The target is a plasmid stabilization protein from Alphaproteobacteria: MNRIVRSALFKRQLLDITASYRERAGTAIALKFVDQIESSIGFIAATPLACAIYTQLEGKDFRKWGLKDFPVSVFFRLDESGTIILEALYAHRMDIGQRLPKDIE

Our starting binder is a nanobody: EVKLVESGGGLVQPGGSLRLSCAASGSIVDYLMMGWYRQTPGKQRDLVADILSDGSIQYGDSVKGRFTISRDNTKNTVYLQMNSLKPEDTAVYYCYGVTNDVFLYWGQGTQVTVSS

Predicted structure:
């Protein structure tokens, strides 16, 4: 499995989205969301190149993996050392095309 | 290694009170939310209460008005004050915590029995 690093942005987004699910849908749904995030990170760690390339930014491939039961996707890249960097976590209703380049500057 | 340790369970008469505690052991970790679930044999587990780091609280409908959750952030400890206990409150009570890195931990459970 590849080494996983969570960026500061990813951590903040994960925390915010988890709290939002708890507020809007209750704790049971928020905990299911947390479980699916962990499952998704496990899949990314095992098979990172199976995840589709979403875009290239400054010559780097940014890959995407969508959660099974939630409209949320993990955005990550594989660096030169083989480390997986979880860069962002976005709900599908967001304008990801505009947000991702600015959020990772 | 993070461990959640419950205490304060036991046998109590209907109308009585108990106070449960749940403390993180090992390294000190900031928690996004901490709370309690309960499990009655043969039934799905129920949310009892939880509290977020911003102080917002949710209660299960069957315990609202009778139970109070509180949190001591300096000790990573959550408390559940259970008043006006009923036989239907009999269950194993599980503490849980979600860290600020969004890792989920569960305690081993403590038995609460309400019977005459």
């Amino acid at each position: 499995m590849n080494r996983i690093v969570r960026s500061a942005l990813f951590k903040r987004q994960l925390l915010d989205i988890t709290a939002s699910y708890r507020e809007r849908a209750g704790t049971a749904i928020a905990l299911k969301f947390v479980d699916q995030i962990e499952s998704s990170i496990g899949f990314i760690a095992a098979t990172p190149l199976a995840c589709a390339i979403y875009t290239q930014l400054e010559g780097k491939d940014f890959r995407k993996w969508g959660l099974k039961d939630f409209p949320v996707s993990v955005f990550f890249r594989l660096d030169e050392s083989g480390t997986i960097i979880l860069e962002a976590l976005y709900a599908h209703r967001m304008d990801i095309g505009q947000r991702l380049p600015k959020d990772i500057e | 290694e993070v461990k959640l340790v419950e205490s304060g369970g036991g046998l109590v008469q209907p109308g009585g009170s108990l106070r449960l505690s749940c403390a993180a052991s090992g390294s000190i970790v900031d928690y996004l939310m901490m709370g309690w679930y309960r499990q009655t044999p043969g039934k799905q587990r129920d949310l009892v209460a939880d509290i977020l780091s911003d102080g917002s609280i949710q209660y299960g409908d069957s315990v609202k008005g009778r139970f109070t959750i509180s949190r001591d952030n300096t000790k990573n400890t959550v408390y559940l004050q259970m008043n006006s206990l009923k036989p239907e409150d009999t269950a194993v009570y599980y503490c849980y915590g979600v860290t600020n890195d969004v890792f989920l931990y569960w305690g081993q459970g403590t038995q609460v029995t309400v019977s005459s």

The site is a largely helical surface of the target. Leu14, Leu15, Leu31 and Val34 give it a hydrophobic character, alongside the polar Thr18 and Thr27, the charged Arg22 and, on a strand, Arg6. The nanobody, numbered sequentially rather than by an antibody scheme, brings its CDR1 loop to the target's Leu15 and Thr18, CDR2 to Arg22 and Thr27, and CDR3 to Arg6, Leu14, Leu31 and Val34, with some help from its framework.

Every structure and outcome we discuss is computed, and none is measured. Each round modifies the best design so far, which we call the template, and is compared with it.

We begin by changing binder Tyr96 to Ser, in CDR3. The variant is predicted to bind more weakly. The tyrosine rests against the target's Leu31, whereas with serine the nanobody cannot be placed reliably on the target. A small polar side chain may be a poor neighbor for that leucine. We keep the starting design.

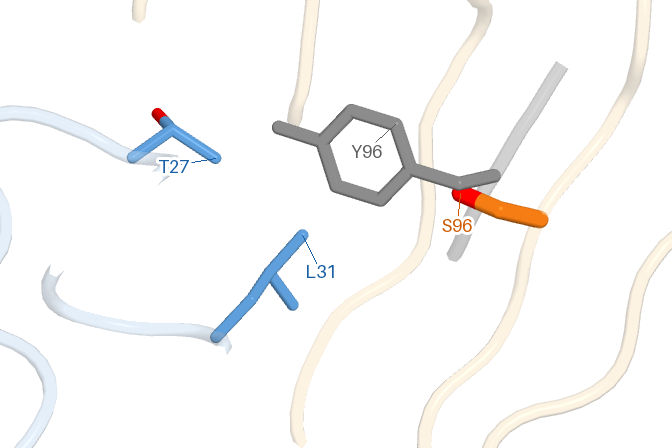
Binder Tyr96 to Ser beside target Thr27 and Leu31, with the old side chain in gray, the new one in orange and target residues in blue. In every panel, a dashed line is a polar contact in that particular model; only those that persist from model to model count as bonds in the text.

Round two makes three substitutions in CDR2: Asp50 to Tyr, Ser56 to Asp and Ile57 to Asp. This design is predicted to bind much more weakly, and we drop it. In the template, Asp50 forms a salt bridge with target Arg22 and a hydrogen bond to target Thr27. Binder Ser56 hydrogen-bonds to the same arginine, which Ile57 only grazes. The variant has no dependable pose. Disruption of that polar network is a plausible cause, though we cannot single out one substitution.

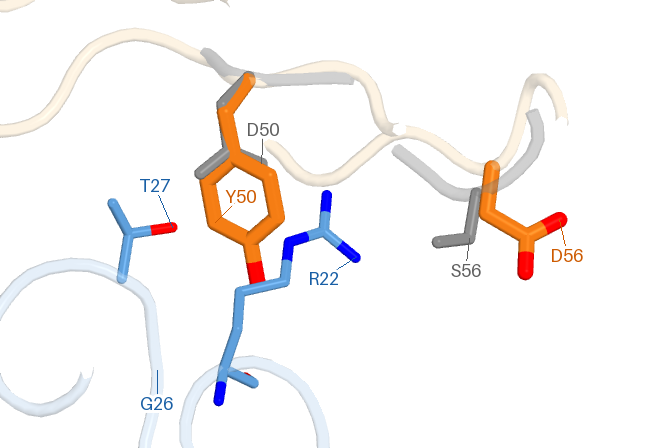
Binder Asp50 to Tyr and Ser56 to Asp, laid onto the earlier design's pose, with target Arg22, Gly26 and Thr27.

Next, the binder takes Asp50 to Glu, Asp101 to Pro and Leu104 to Arg. It is predicted to bind more weakly, so the template stands. Besides the salt bridge, these substitutions put two CDR3 interactions at risk: the backbone hydrogen bond from Asp101 to target Arg6, and the hydrophobic contact of Leu104 with target Leu31. The new complex is too uncertain to say which survive.

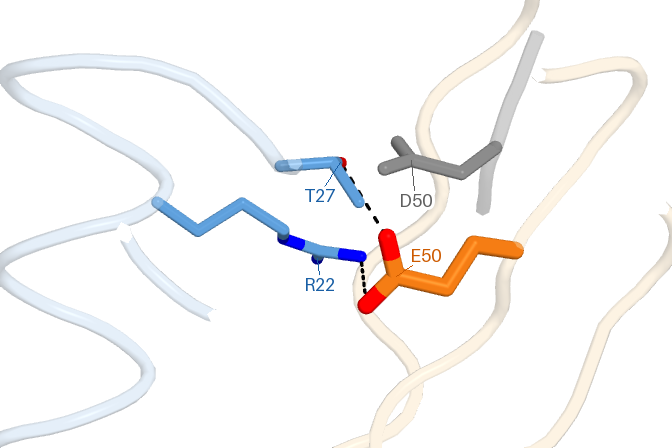
Binder Asp50 to Glu, with target Arg22 and Thr27.

In round four, binder Ser56 goes to Lys, and the prediction is weaker binding. The backbone hydrogen bond to target Arg22 remains, but the one from the serine side chain disappears. That loss, perhaps together with a positive charge placed near an arginine, could account for the result. Serine stays.

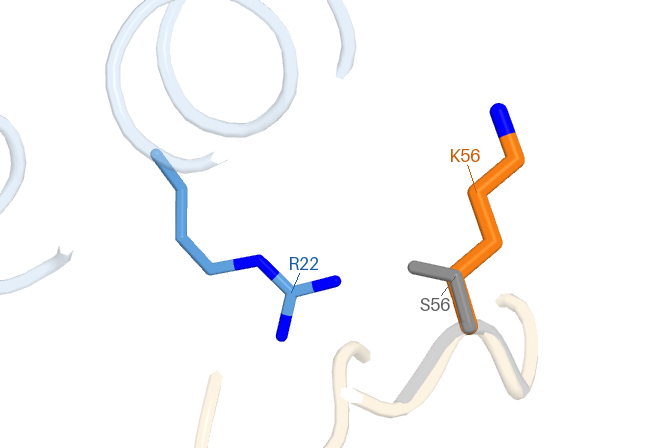
Binder Ser56 to Lys beside target Arg22, with the old binder laid onto the new pose.

Round five changes binder Tyr96 to Val. Predicted binding is about the same, and we retain tyrosine. Valine hardly reaches target Leu31, while binder Met33 gains a contact with target Thr27. Recalling the serine, we can infer that some hydrophobic character at position 96 may matter more than the ring itself.

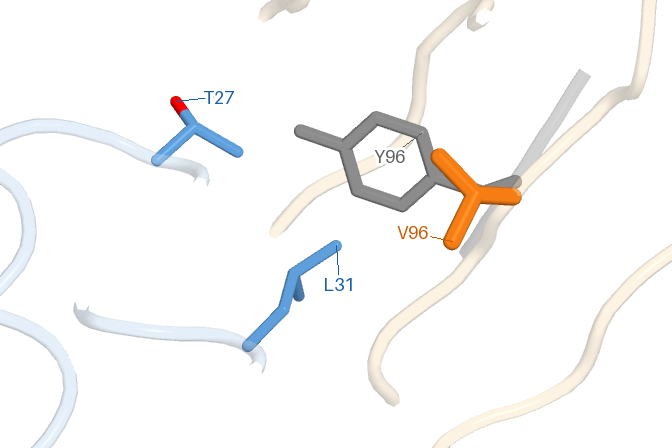
Binder Tyr96 to Val, with target Thr27 and Leu31.

Now we move to CDR1 and change Val29 to Leu. The nanobody is predicted to bind more tightly, and this becomes our template. Neither side chain makes a lasting contact with the target, so the contacts do not explain the gain. An effect on the shape of the loop is one possibility.

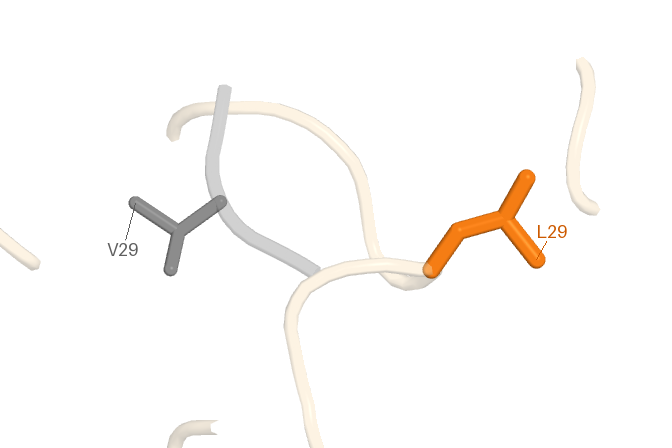
Binder Val29 to Leu, with the old binder laid onto the new pose and no target residue close enough to draw.

Round seven, also in CDR1, takes Met33 to Phe, giving a design predicted to bind more tightly. Methionine lies against target Arg22. Phenylalanine keeps that contact and also reaches target Leu31, while neighboring binder Leu32 picks up target Ala19. A broad, rigid ring seems well suited to spanning the space between arginine and leucine. We carry Phe33 forward with Leu29.

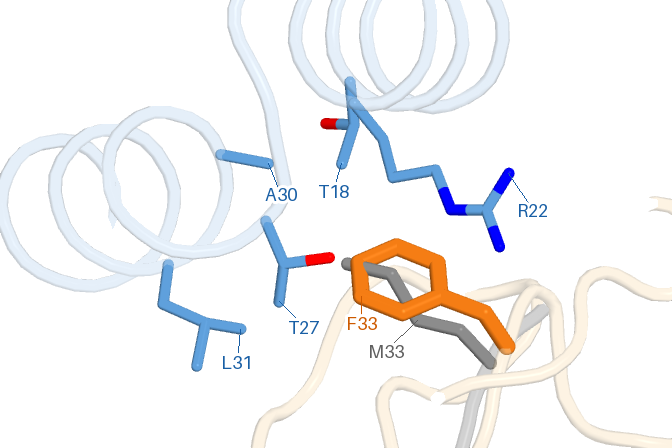
Binder Met33 to Phe among target Thr18, Arg22, Thr27, Ala30 and Leu31.

In round eight, changing binder Ile57 to Met leaves predicted binding essentially unchanged. Both side chains merely brush target Arg22, so the swap appears to offer the interface little that is new. The template keeps isoleucine.

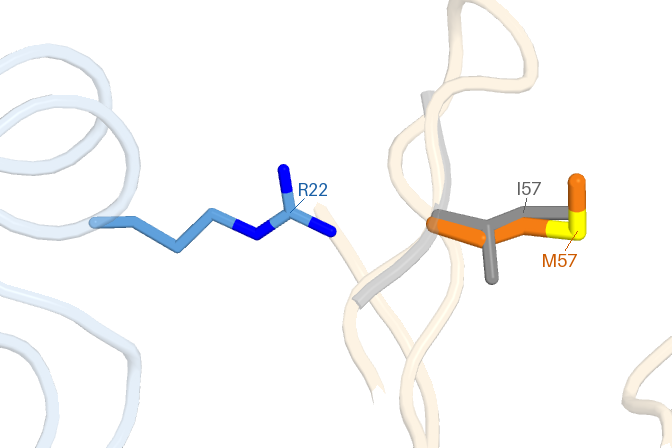
Binder Ile57 to Met, with target Arg22.

Round nine alters each binder loop: Tyr31 to Phe, Leu52 to Ala and Asp101 to Glu. The combination is predicted to bind more tightly, and all three enter the template. Binder position 31 has no consistent target contact before or after. Alanine gives up most of leucine's contact with target Arg22, and glutamate preserves the backbone hydrogen bond to target Arg6. Elsewhere, binder Gln58 gains a hydrogen bond to the backbone of target Thr27. Perhaps CDR2 settles differently, but no single substitution can take the credit.

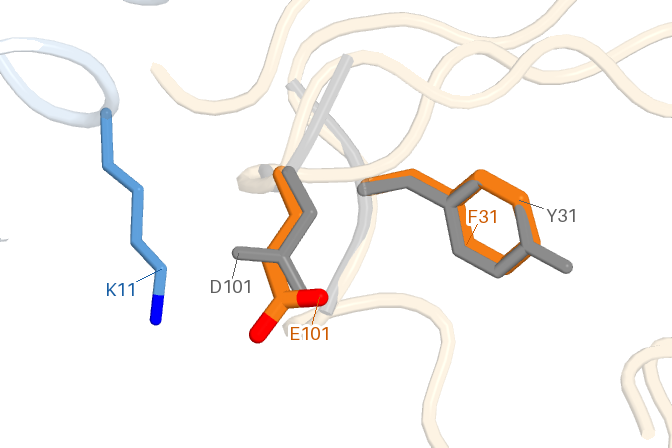
Binder Asp101 to Glu and Tyr31 to Phe, with target Lys11.

For round ten, we change the nanobody's Leu32 to Met, Tyr96 to Leu and Val102 to Ser. It is predicted to bind more weakly, and none is kept. Methionine covers target Leu15, Thr18 and Ala19 as leucine does. Binder Leu96 holds on to target Leu31 but loses Thr27. Binder Val102 nestles among target Leu14, Leu15, Thr18 and Val34, whereas serine lies against Leu14 alone and hydrogen-bonds to Thr18. Reduced hydrophobic contact may be the cost, even though binder Phe33 and Asn100 now meet target Thr27 and Leu15, respectively.

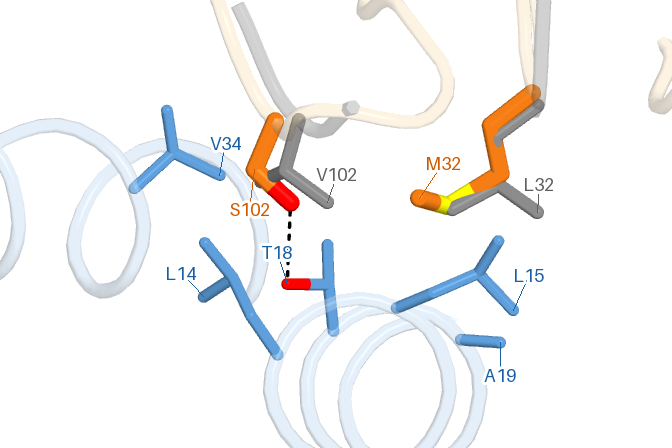
Binder Val102 to Ser and Leu32 to Met, with target Leu14, Leu15, Thr18, Ala19 and Val34.

Round eleven combines binder Phe33 to Trp, Ile57 to His and Leu104 to Asn. Predicted binding is far weaker, so we stay with the template. Tryptophan retains target Arg22 but trades Leu31 for Thr18, Thr27 and Ala30, and binder Leu32 loses its hold on target Thr18. Histidine, like isoleucine, only skims target Arg22. Asparagine keeps leucine's faint contacts with target Leu31, Val34 and Asp35, and adds Glu38. From this round alone, we cannot tell the effect of the larger ring from that of the two more polar side chains.

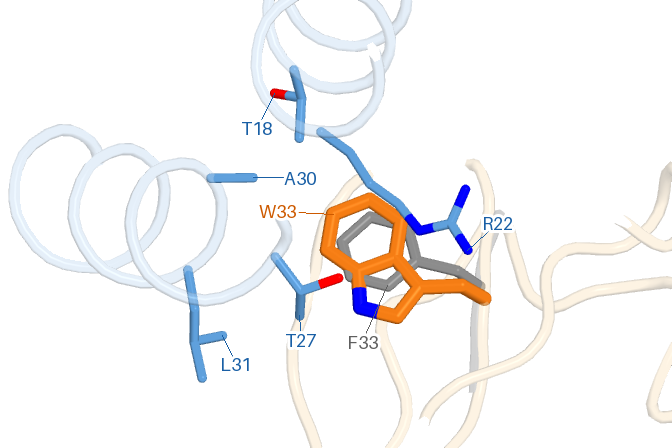
Binder Phe33 to Trp among target Thr18, Arg22, Thr27, Ala30 and Leu31.

Then come binder Leu32 to Val, Tyr96 to Asp and Phe103 to Lys. This variant is predicted to bind much more weakly and is set aside. The shorter valine keeps only target Leu15, and aspartate scarcely meets target Leu31. Where phenylalanine leans on target Arg6, lysine puts one positive charge near another. Binder Leu47 also loses target Thr27. There are gains, as binder Phe33 reaches target Thr18 and Thr27, and binder Tyr37 hydrogen-bonds to the backbone of target Ala28. Lost packing and charge repulsion together probably outweigh them.

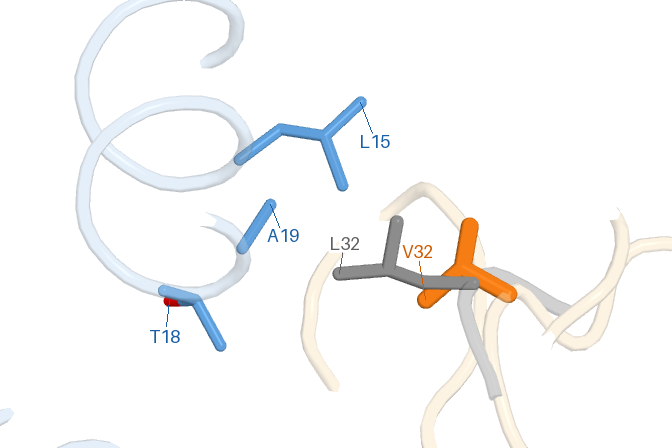
Binder Leu32 to Val, with target Leu15, Thr18 and Ala19.

Round thirteen tries binder Phe33 to Trp by itself. It is predicted to bind about as tightly as the template, which keeps phenylalanine. The larger ring contacts target Thr18, Arg22 and Ala30, while both this position and binder Trp106 let go of target Leu31. The exchange seems roughly even. The large drop in round eleven therefore probably involves the other substitutions, alone or in combination with tryptophan.

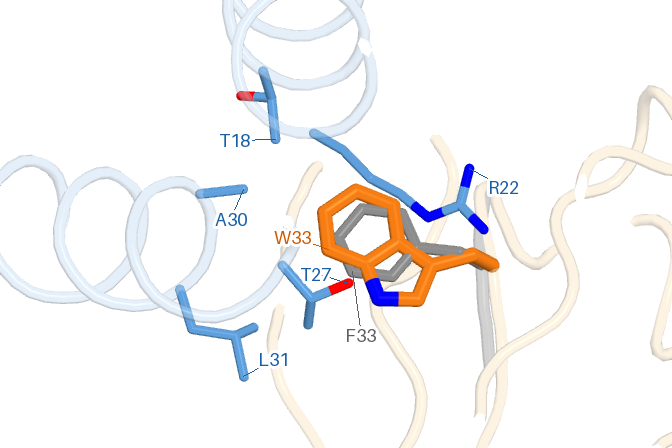
Binder Phe33 to Trp, with target Thr18, Arg22, Thr27, Ala30 and Leu31.

Back in CDR2, round fourteen changes Gln58 to Leu, with no appreciable change in predicted binding. Glutamine hydrogen-bonds to the backbones of target Arg22 and Thr27 and to the threonine's side chain. Leucine keeps only the packing against Arg22. Those hydrogen bonds may bring little net benefit, since polar groups must give up water to form them. Glutamine remains in the template.

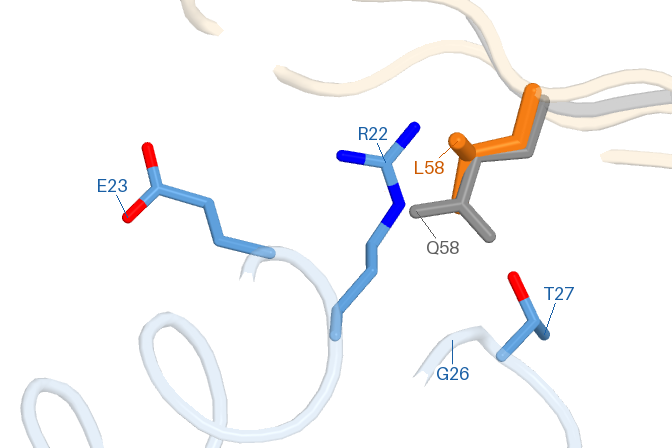
Binder Gln58 to Leu, with target Arg22, Glu23, Gly26 and Thr27.

With binder Phe33 to Leu, in round fifteen, the design is predicted to bind more weakly. Leucine still meets target Arg22 but no longer Leu31, and binder Leu32 loses target Ala19. These are the very contacts that arrive with phenylalanine in round seven. Taking methionine, leucine and tryptophan together, this position appears to prefer an aromatic ring that reaches beyond the arginine. We keep Phe33.

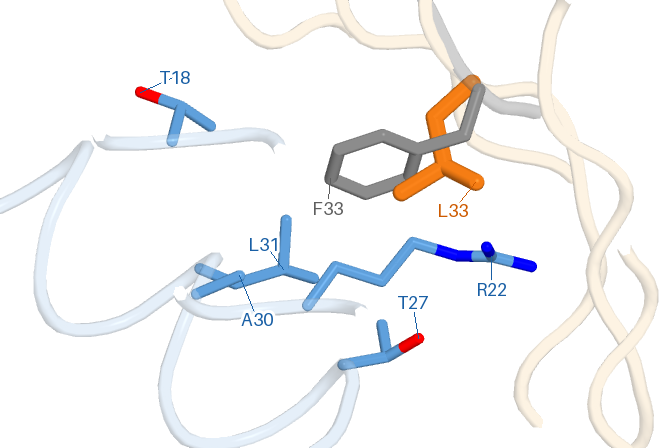
Binder Phe33 to Leu among target Thr18, Arg22, Thr27, Ala30 and Leu31.

Round sixteen changes Phe103 to Tyr in CDR3, and predicted binding stays level. The ring still rests on target Arg6 and now adds a hydrogen bond to it. That bond apparently offers little beyond what the ring already provides, and the template is unchanged.

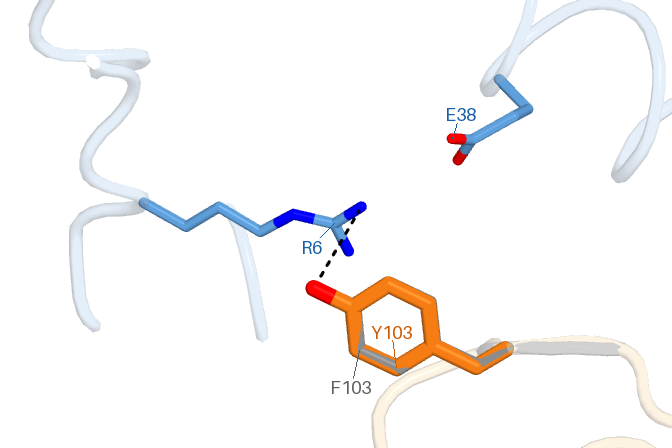
Binder Phe103 to Tyr, with target Arg6 and Glu38.

In round seventeen we return binder Glu101 to Asp. The two designs are predicted to bind about equally well, so glutamate stays. Both hydrogen-bond to target Arg6 through the backbone, which may be why side-chain length matters little. This suggests that the gain in round nine comes from binder Phe31, Ala52 or both.

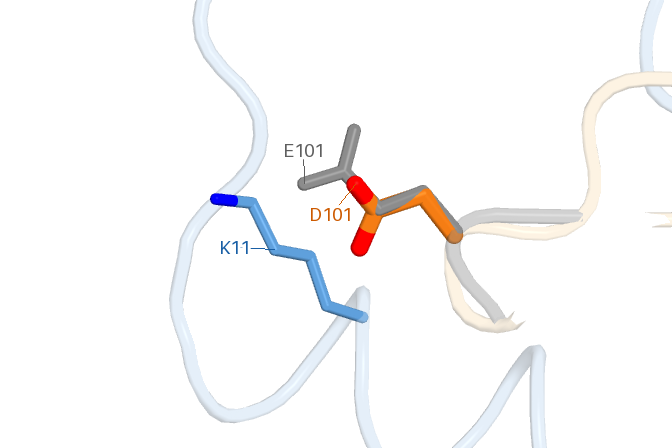
Binder Glu101 to Asp, with target Lys11.

Round eighteen takes Ile51 to Glu in CDR2. Predicted binding is much the same, and we retain isoleucine. Either residue makes only glancing contact with target Arg22, and the new negative charge forms no salt bridge with it.

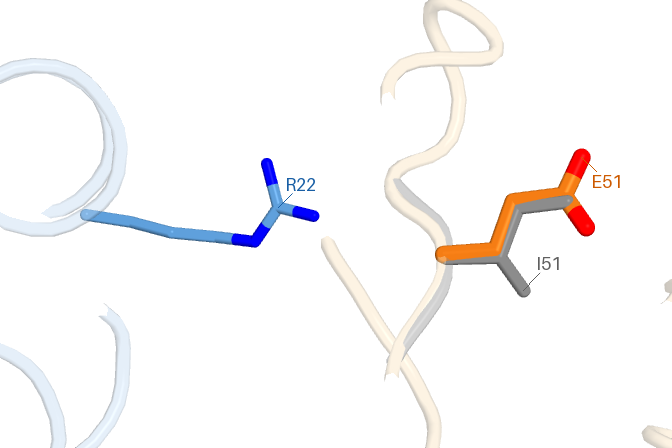
Binder Ile51 to Glu, with target Arg22.

The best design overall is thus the template from round nine, carrying Val29 to Leu, Tyr31 to Phe, Met33 to Phe, Leu52 to Ala and Asp101 to Glu. It is predicted to bind much more tightly than the starting nanobody, and its interface is modelled with confidence.

Here is its sequence: EVKLVESGGGLVQPGGSLRLSCAASGSILDFLFMGWYRQTPGKQRDLVADIASDGSIQYGDSVKGRFTISRDNTKNTVYLQMNSLKPEDTAVYYCYGVTNEVFLYWGQGTQVTVSS

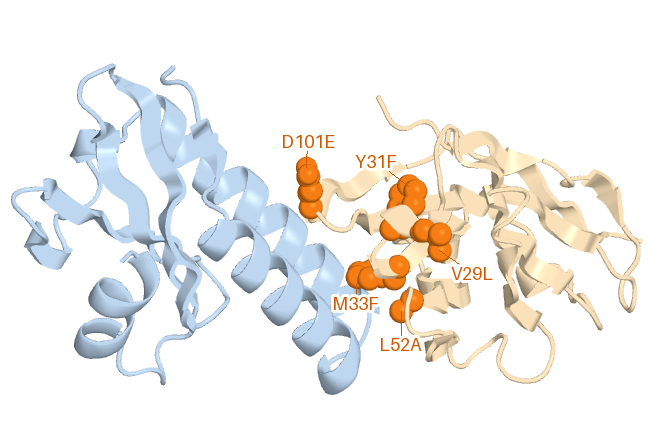
The whole final complex, with the target in pale blue, the binder in pale orange and the side chains that differ from the start as orange spheres.

So what does this target want from a binder? The predictions favor hydrophobic cover for its helices. The clearest case is an aromatic ring at binder position 33, where phenylalanine spans target Arg22 and Leu31 and tryptophan does about as well. Binder position 96 accepts tyrosine or valine, and framework Tyr37 and Trp106 also cover target Leu31. Binder Leu32 and Val102 cover the patch around target Leu15 and Thr18, though we only see them changed in combinations.

Around target Arg22, the predictions favor the hydrogen-bonding binder Ser56 and, less certainly, Asp50 with its salt bridge. Against target Arg6, either phenylalanine or tyrosine serves at binder position 103. Binder Leu29 and the pairing of Phe31 with Ala52 are also worth keeping, for reasons the contacts leave open.

The predictions argue against serine at binder position 96 and against losing the ring at 33. They also disfavor lysine facing the target's arginines, as seen alone at binder position 56 and in combination at 103, and combinations that make the hydrophobic residues of CDR3 polar or charged. An extra hydrogen bond does not by itself earn tighter predicted binding here.